Designing a nanobody against a HigA family antidote protein

A phenylalanine on a helix, with a proline, an aspartate and an arginine nearby, marks the binding site on this target, the HigA family addiction module antidote protein from Verrucomicrobiales. The sequence may represent one domain of it. All structures and binding effects here come from computation, and none is measured.

Target: MNSKSTAIPRDPLKIPKPVSNPAAAVIRDTLEHQGISQVAAAKAMNISTAQLSDIIRQRKGVSAAIAIRFQFCFGVPADFLVRLQAQHDFQKALHAKGPDIRLEVTSLVAEA

Starting nanobody: EVQLVESGGGLVQAGGSLRLSCVASGISIDDEYLAWYRQPPGNERDWVATIYRRFTFYADSVKGRFTVSRDNAKNTLYLQMNSLEPEDTATYYCWDITNNIWGQGTLVTVSS

Predicted starting complex, target first:
Amino acid sequence: MNSKSTAIPRDPLKIPKPVSNPAAAVIRDTLEHQGISQVAAAKAMNISTAQLSDIIRQRKGVSAAIAIRFQFCFGVPADFLVRLQAQHDFQKALHAKGPDIRLEVTSLVAEA
Amino acid sequence: EVQLVESGGGLVQAGGSLRLSCVASGISIDDEYLAWYRQPPGNERDWVATIYRRFTFYADSVKGRFTVSRDNAKNTLYLQMNSLEPEDTATYYCWDITNNIWGQGTLVTVSS
């Protein structure tokens, strides 16, 4: 997945980027609702705290393996997380690359 | 055939409220993963809210102002939108994540 980074001005308050990836939001909010720290959650999932932090901060997407680990630990269905992540990736790519791709391709579908 | 039909969009003043409905037919929404997305003019389709069973999740930009809910007896997904801002102007789509089906959208315009 390619993304075009819009340079965000350094905010003097250093406010974290708002969460727009629903898979990341589900993970973050589930932990917050249950009162579970990222350190404790990462330990339960048998992943590094850095890896979990990257997911919640939207530096990394939610892989199927992460979704499965999260399901076993917290009961959120893994296919729910995977579908959320896939749609997020698709919408980002469509917005970033769709117009250029439309100009580059030839449709072979017969139209009515 | 499975269909989703959104309604309830319209023109509203900033600070106002609207309630969107998404009526499903051809399927029961009881155990579906469901979501609202929105597409502002000229922009990508962005995630708004997701509901799975009793759990709800929100994009940070709408948290505290929007509430997603469903009425299984009416086979309907709702989005209650309060404290609307001009930045909320968009076409709102419901998405049945489980079946990967989208509605055709309902336009919300928030005037200042």

Residues are numbered sequentially along each chain, not by an antibody scheme. Every change is in the binder, and each trial is compared with the incumbent, the best design so far.

At the start, binder Tyr33, Thr50 and Tyr52 gather around target Phe80. The binder's CDR3 meets target Arg83 and Gln87, while its framework reaches from target Pro18 to His95.

1. What does p.Tyr33Met/p.Thr98Ser do? Result: It is predicted to be strongly deleterious. In the incumbent, Tyr33 in CDR1 rests against target Pro77, Asp79 and Phe80 and hydrogen-bonds to Asp79, while the backbone of Thr98 in CDR3 bonds to target Arg83. Methionine lacks the ring and hydroxyl, and serine lacks a methyl group. The variant cannot be placed reliably, so its contacts are unknown.

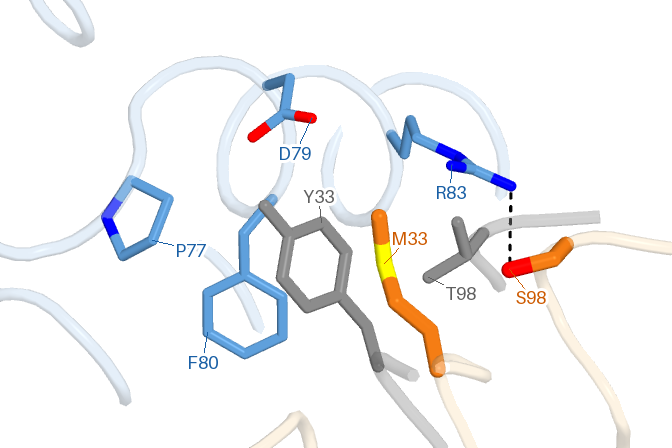
The p.Tyr33Met/p.Thr98Ser changes near Asp79, Phe80 and Arg83, with old side chains gray, new ones orange and target residues blue. Dashes in these pictures mark polar contacts in a single prediction; the description keeps to bonds found in a majority of the models.

2. How does p.Phe57Val/p.Ile97Leu fare? Result: It comes out far behind in the prediction. Phe57 in CDR2 normally lies on target Val26 and Asp29, and Ile97 in CDR3 touches target Arg83 and bonds to it through the backbone. Both replacements remain hydrophobic but alter the shape, and no dependable binding arrangement emerges. Either could be responsible.

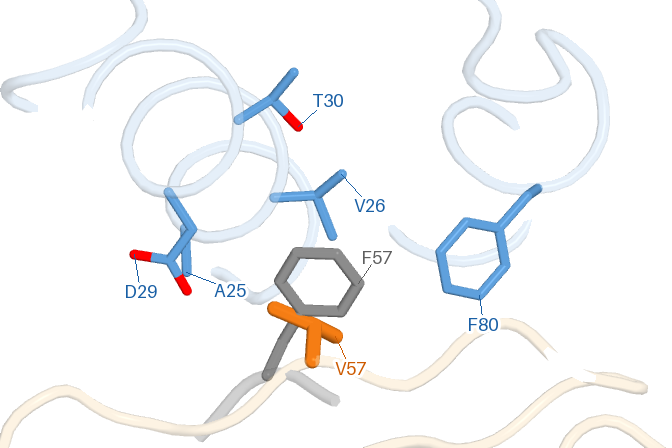
The p.Phe57Val change beside target Val26 and Asp29.

3. What follows from p.Tyr52Leu/p.Phe57Pro? Result: The pair is predicted to destabilize the complex greatly. In CDR2, Tyr52 covers target Pro77 and Phe80, whereas Leu52 only grazes target Val26. Pro57 still meets target Val26 and Asp29, but the binder shifts: its Phe55 reaches target Asp29 and Thr30, and its Tyr33 lets go of target Asp79. Losing the aromatic rings may undo the original fit.

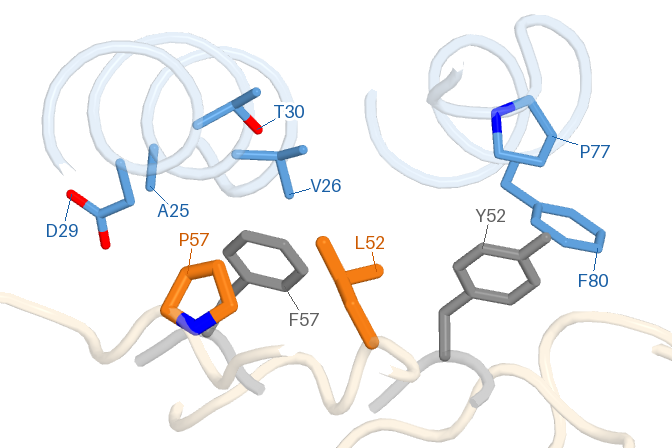
The p.Tyr52Leu/p.Phe57Pro changes with target Val26, Asp29, Pro77 and Phe80.

4. What is the effect of p.Tyr33Asp/p.Phe57Trp? Result: The prediction puts it far behind. Asp33 keeps target Phe80 and forms a salt bridge with target Arg83, but gives up the tyrosine's contacts with Pro77 and Asp79. The bulkier Trp57 stays on target Val26 and trades Asp29 for Phe80. A new salt bridge alone evidently does not ensure a better design.

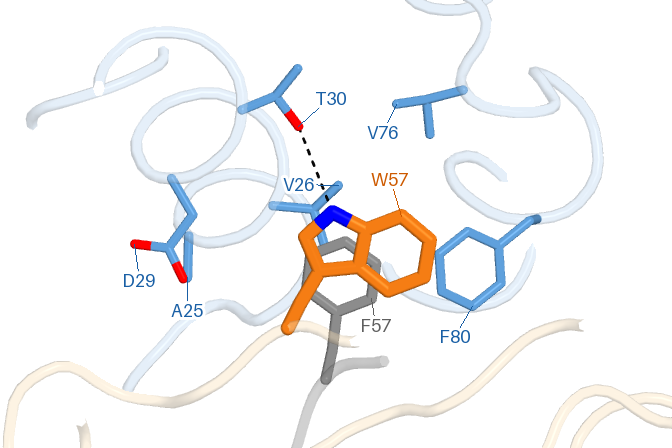
The p.Phe57Trp change among target Val26, Asp29 and Phe80.

5. How does p.Tyr33Lys/p.Trp95Arg compare? Result: A strongly deleterious effect is predicted. Lysine could in principle pair with target Asp79, the tyrosine's partner, but arginine removes the broad CDR3 ring that rests on target Gln87. With no trustworthy model of the complex, their effects cannot be separated.

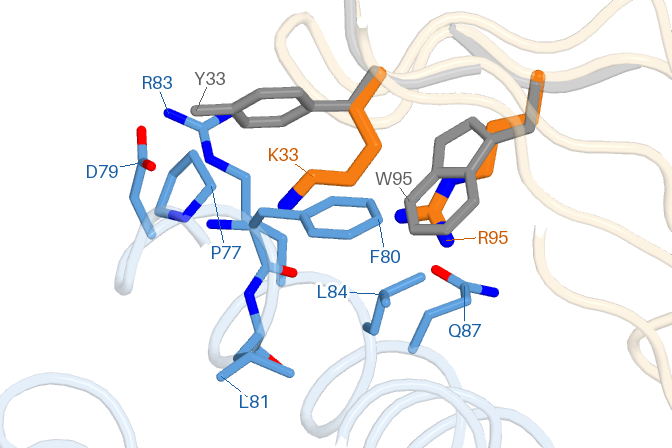
The p.Tyr33Lys/p.Trp95Arg changes laid onto the incumbent's pose, near target Asp79, Phe80 and Gln87.

6. What happens with p.Trp95Arg/p.Thr98Glu? Result: This pair is predicted to destabilize the complex severely. Glutamate might complement target Arg83, which Thr98 binds through its backbone, but the variant finds no convincing position. Both trials with Arg95 end this way, which suggests, without isolating it, that the tryptophan against target Gln87 matters.

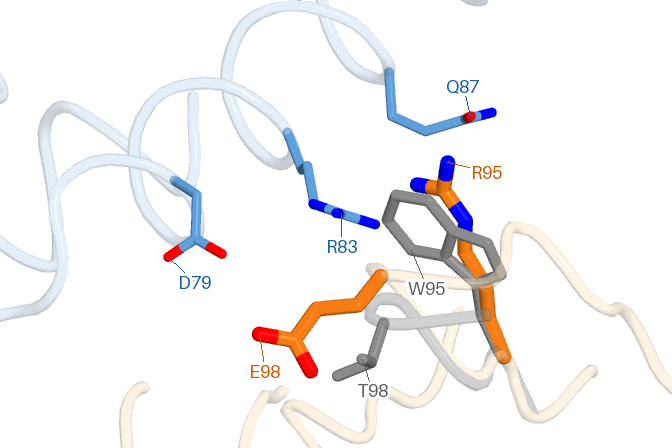
The p.Trp95Arg/p.Thr98Glu changes laid onto the incumbent's pose, near target Arg83 and Gln87.

7. What does p.Phe57Ile do alone? Result: It is predicted to be highly deleterious. The binder loses its well-defined placement, and here a single change accounts for that. Hydrophobicity seems insufficient: the size and flat face of phenylalanine probably fit the helix at target Val26 and Asp29 better than a branched chain does.

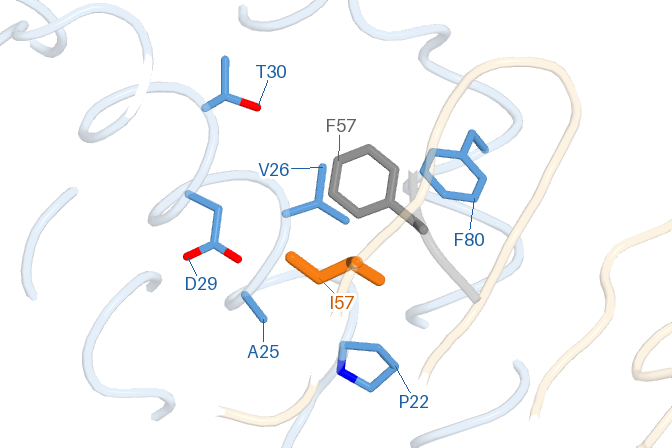
The p.Phe57Ile change beside target Val26 and Asp29.

8. Where does p.Tyr33Leu/p.Thr98Gln land? Result: Far behind the incumbent in the prediction. Leucine cannot supply the tyrosine's hydrogen bond to target Asp79, and glutamine puts a longer neutral chain near target Arg83. The modelled complex is too uncertain to show which matters.

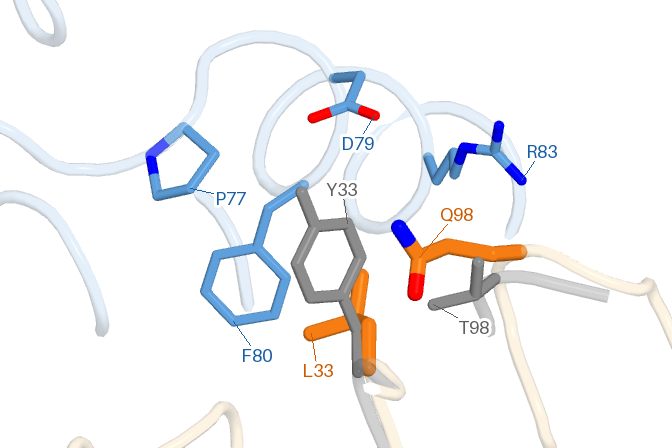
The p.Tyr33Leu/p.Thr98Gln changes laid onto the incumbent's pose, near target Asp79, Phe80 and Arg83.

9. What comes of p.Tyr33Phe/p.Thr98Tyr? Result: It too is predicted to be strongly deleterious. Phe33 retains the ring but lacks the hydroxyl that can bond to target Asp79, while Tyr98 adds bulk near target Arg83. Either might explain why no reliable arrangement is found.

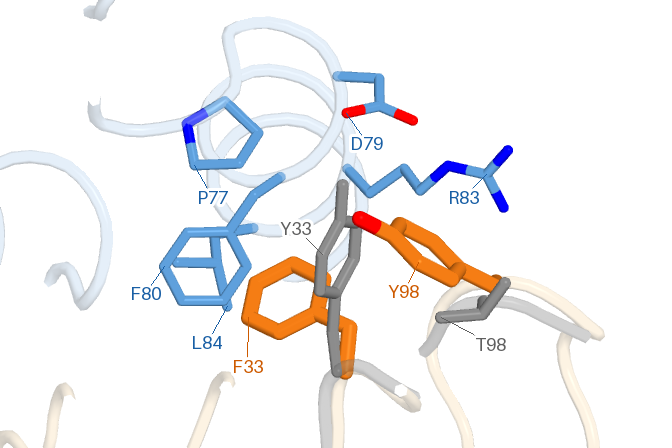
The p.Tyr33Phe/p.Thr98Tyr changes laid onto the incumbent's pose, near target Asp79, Phe80 and Arg83.

10. How does p.Tyr33Asp/p.Tyr52Glu fare? Result: It is predicted to be roughly neutral, and the starting design remains the incumbent. Both acids touch target Phe80, but the tyrosines' contacts with target Pro77 and Asp79 disappear. So do the backbone bonds from binder Asp60 to target Val19 and from binder Ile97 to target Arg83. The contacts do not explain this tolerance. It does hint that Trp57 contributes to the loss in trial 4, which also has Asp33.

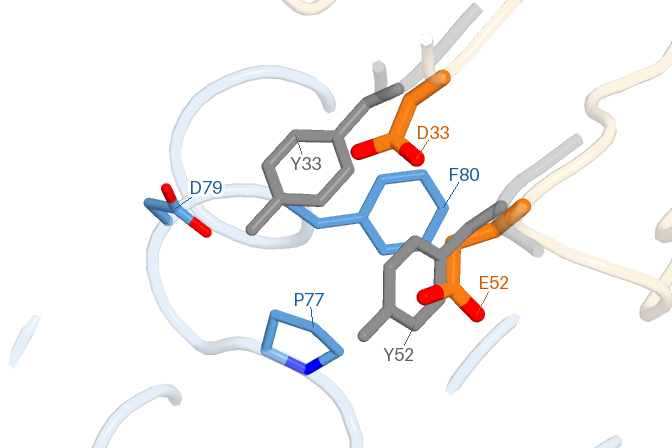
The p.Tyr33Asp/p.Tyr52Glu changes around target Pro77, Asp79 and Phe80.

11. What does p.Tyr33Leu do alone? Result: It is predicted to destabilize the complex greatly. No credible placement remains, so leucine could by itself account for trial 8. Since aspartate can be tolerated here, the likely problem is a purely nonpolar side chain between target Asp79 and Arg83, more than the missing ring.

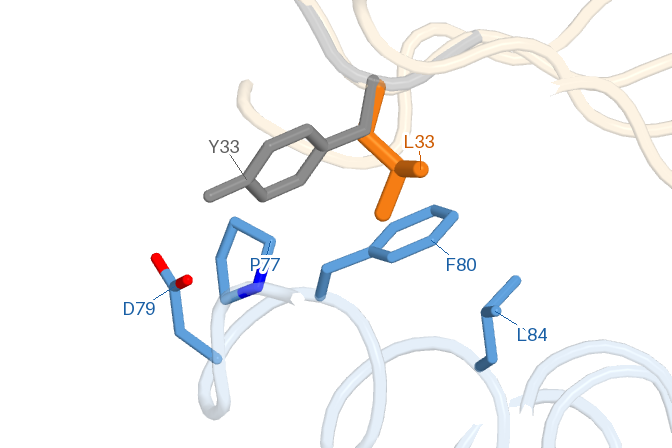
The p.Tyr33Leu change laid onto the incumbent's pose, near target Pro77, Asp79 and Phe80.

12. What is the effect of p.Tyr33Arg? Result: It is predicted to be beneficial and becomes the incumbent. Arginine keeps the packing on target Pro77 and Phe80 and replaces the hydrogen bond to Asp79 with a salt bridge. Binder Ile97 gains contact with target Phe80, though it loses its backbone bond to Arg83. Arginine probably suits this spot by combining a long packing surface with a complementary charge. Lysine in trial 5 is no clean comparison, because Arg95 accompanies it.

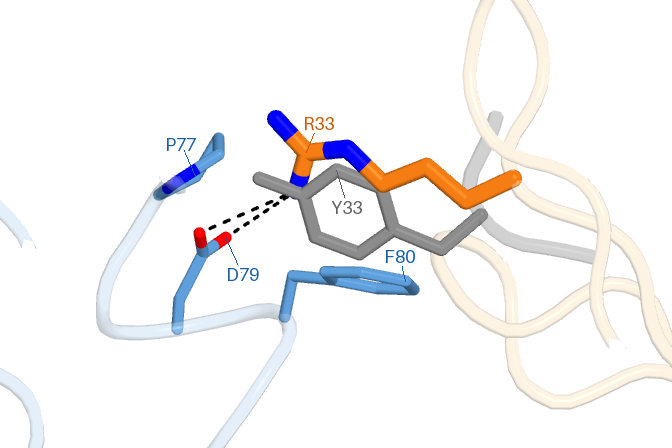
The p.Tyr33Arg change beside target Pro77, Asp79 and Phe80.

13. With Arg33 in place, what does p.Thr98Asp/p.Asn100Asp do? Result: The pair is predicted to stabilize the complex, and both changes are carried forward. Asp98 forms a salt bridge with target Arg83 in place of the threonine's backbone bond, despite lying near the like-charged target Asp79. Asp100, also in CDR3, just brushes target Gln87, where asparagine has no steady contact. Binder Arg33 slips off target Pro77. The salt bridge is a plausible source of the gain, but neither change is tested alone.

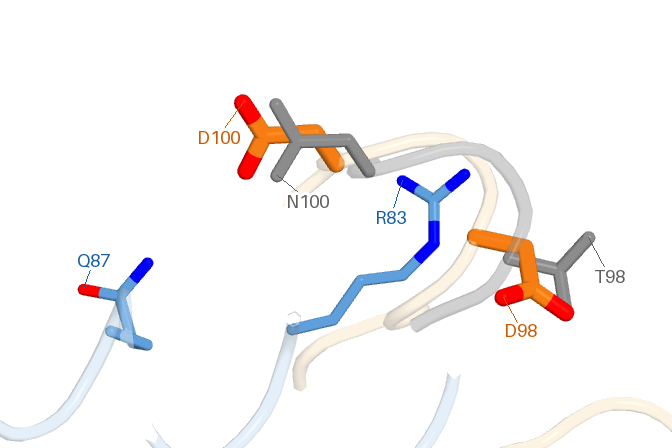
The p.Thr98Asp/p.Asn100Asp changes near target Arg83 and Gln87.

14. How does p.Arg33Glu/p.Thr50Ile compare? Result: It comes out behind in the prediction. Glu33 still touches target Phe80 but forfeits the salt bridge to Asp79. Ile50 in CDR2 keeps the threonine's contact with target Phe80 and adds Leu84, while framework contacts rearrange. The lost charge pair may outweigh the added packing, although the two effects are not separated.

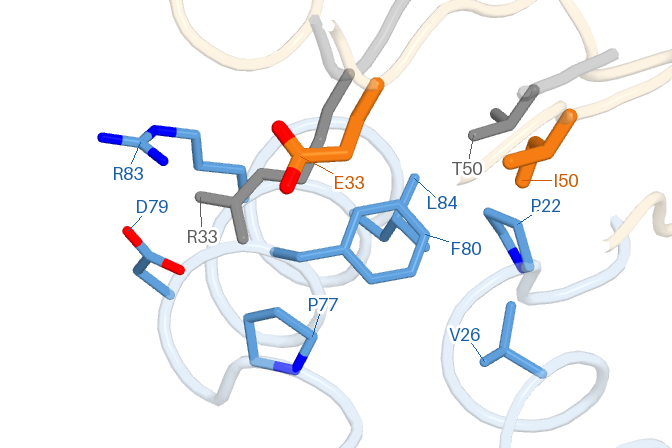
The p.Arg33Glu/p.Thr50Ile changes among target Asp79, Phe80, Arg83 and Leu84.

15. What follows from p.Asp98Trp? Result: It is predicted to be strongly deleterious. Tryptophan lies against target Asp79 and Arg83 and makes a backbone bond to Arg83, but the salt bridge is gone. Farther away, binder Asp60 loses its packing on target Pro18 and its backbone pairing with Val19. A small acid appears to suit this charged patch better than a large ring.

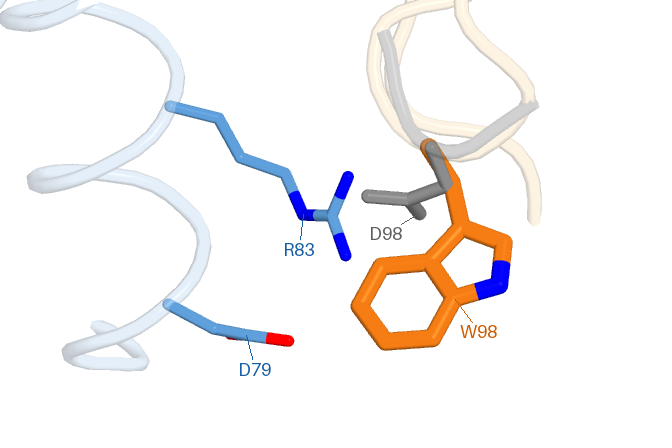
The p.Asp98Trp change beside target Asp79 and Arg83.

16. What happens with p.Phe55Arg/p.Tyr58Phe? Result: This CDR2 pair comes out ahead in the prediction and becomes the incumbent. Phe55 has no steady target contact, whereas Arg55 reaches target Thr30, packing against it and forming a hydrogen bond. Position 58 only skims target Ala25, with or without its hydroxyl. The new polar contact is the likelier explanation, but the pair shares the credit.

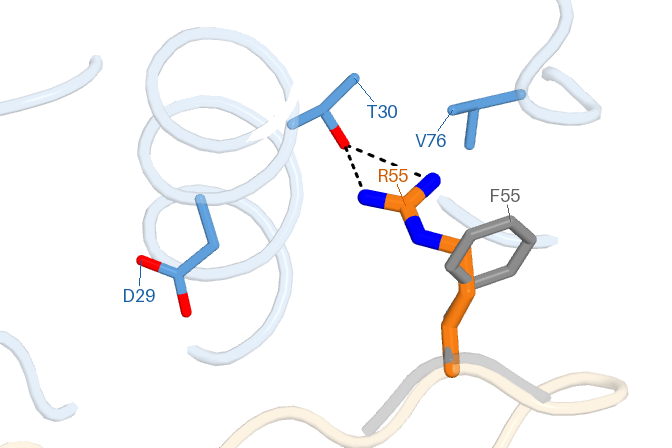
The p.Phe55Arg change near target Asp29 and Thr30.

The best design overall is p.Tyr33Arg/p.Phe55Arg/p.Tyr58Phe/p.Thr98Asp/p.Asn100Asp. It is far ahead of the start in the prediction, with a confidently modelled interface.

Final nanobody: EVQLVESGGGLVQAGGSLRLSCVASGISIDDERLAWYRQPPGNERDWVATIYRRRTFFADSVKGRFTVSRDNAKNTLYLQMNSLEPEDTATYYCWDIDNDIWGQGTLVTVSS

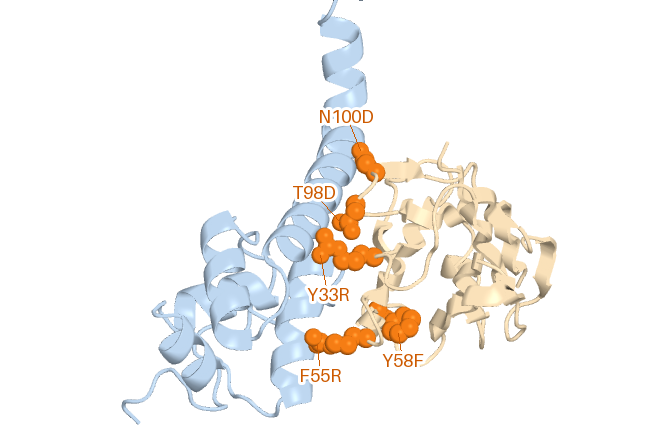
The whole final complex, with the target pale blue, the binder pale orange and side chains that differ from the start as orange spheres.

What does this target want from a binder? The predictions favor packing around target Phe80, supplied by binder positions 33, 50, 52 and 97, with complementary charges alongside: Arg33 for target Asp79 and Asp98 for target Arg83. On the helix bearing target Val26, Asp29 and Thr30, they favor phenylalanine at binder position 57 and, less certainly, arginine at 55. Binder Trp95 against target Gln87 appears worth keeping.

The framework also carries the modelled interface, though no trial changes it. Binder Trp47 covers target Ser20 to Pro22 and Ala25, and binder Asp60 and Lys63 pair with target Arg28 and Asp29, respectively. Binder Tyr37 and Trp102 meet target Gln87, with binder Arg45 and Glu44 reaching target Gln91 and His95.

The clearest things to avoid, each predicted to be harmful alone, are leucine at binder position 33, isoleucine at 57 and tryptophan at 98. Other nonpolar residues at 33, other replacements at 57 and arginine at 95 also fare poorly in the predictions, but are tested only in pairs.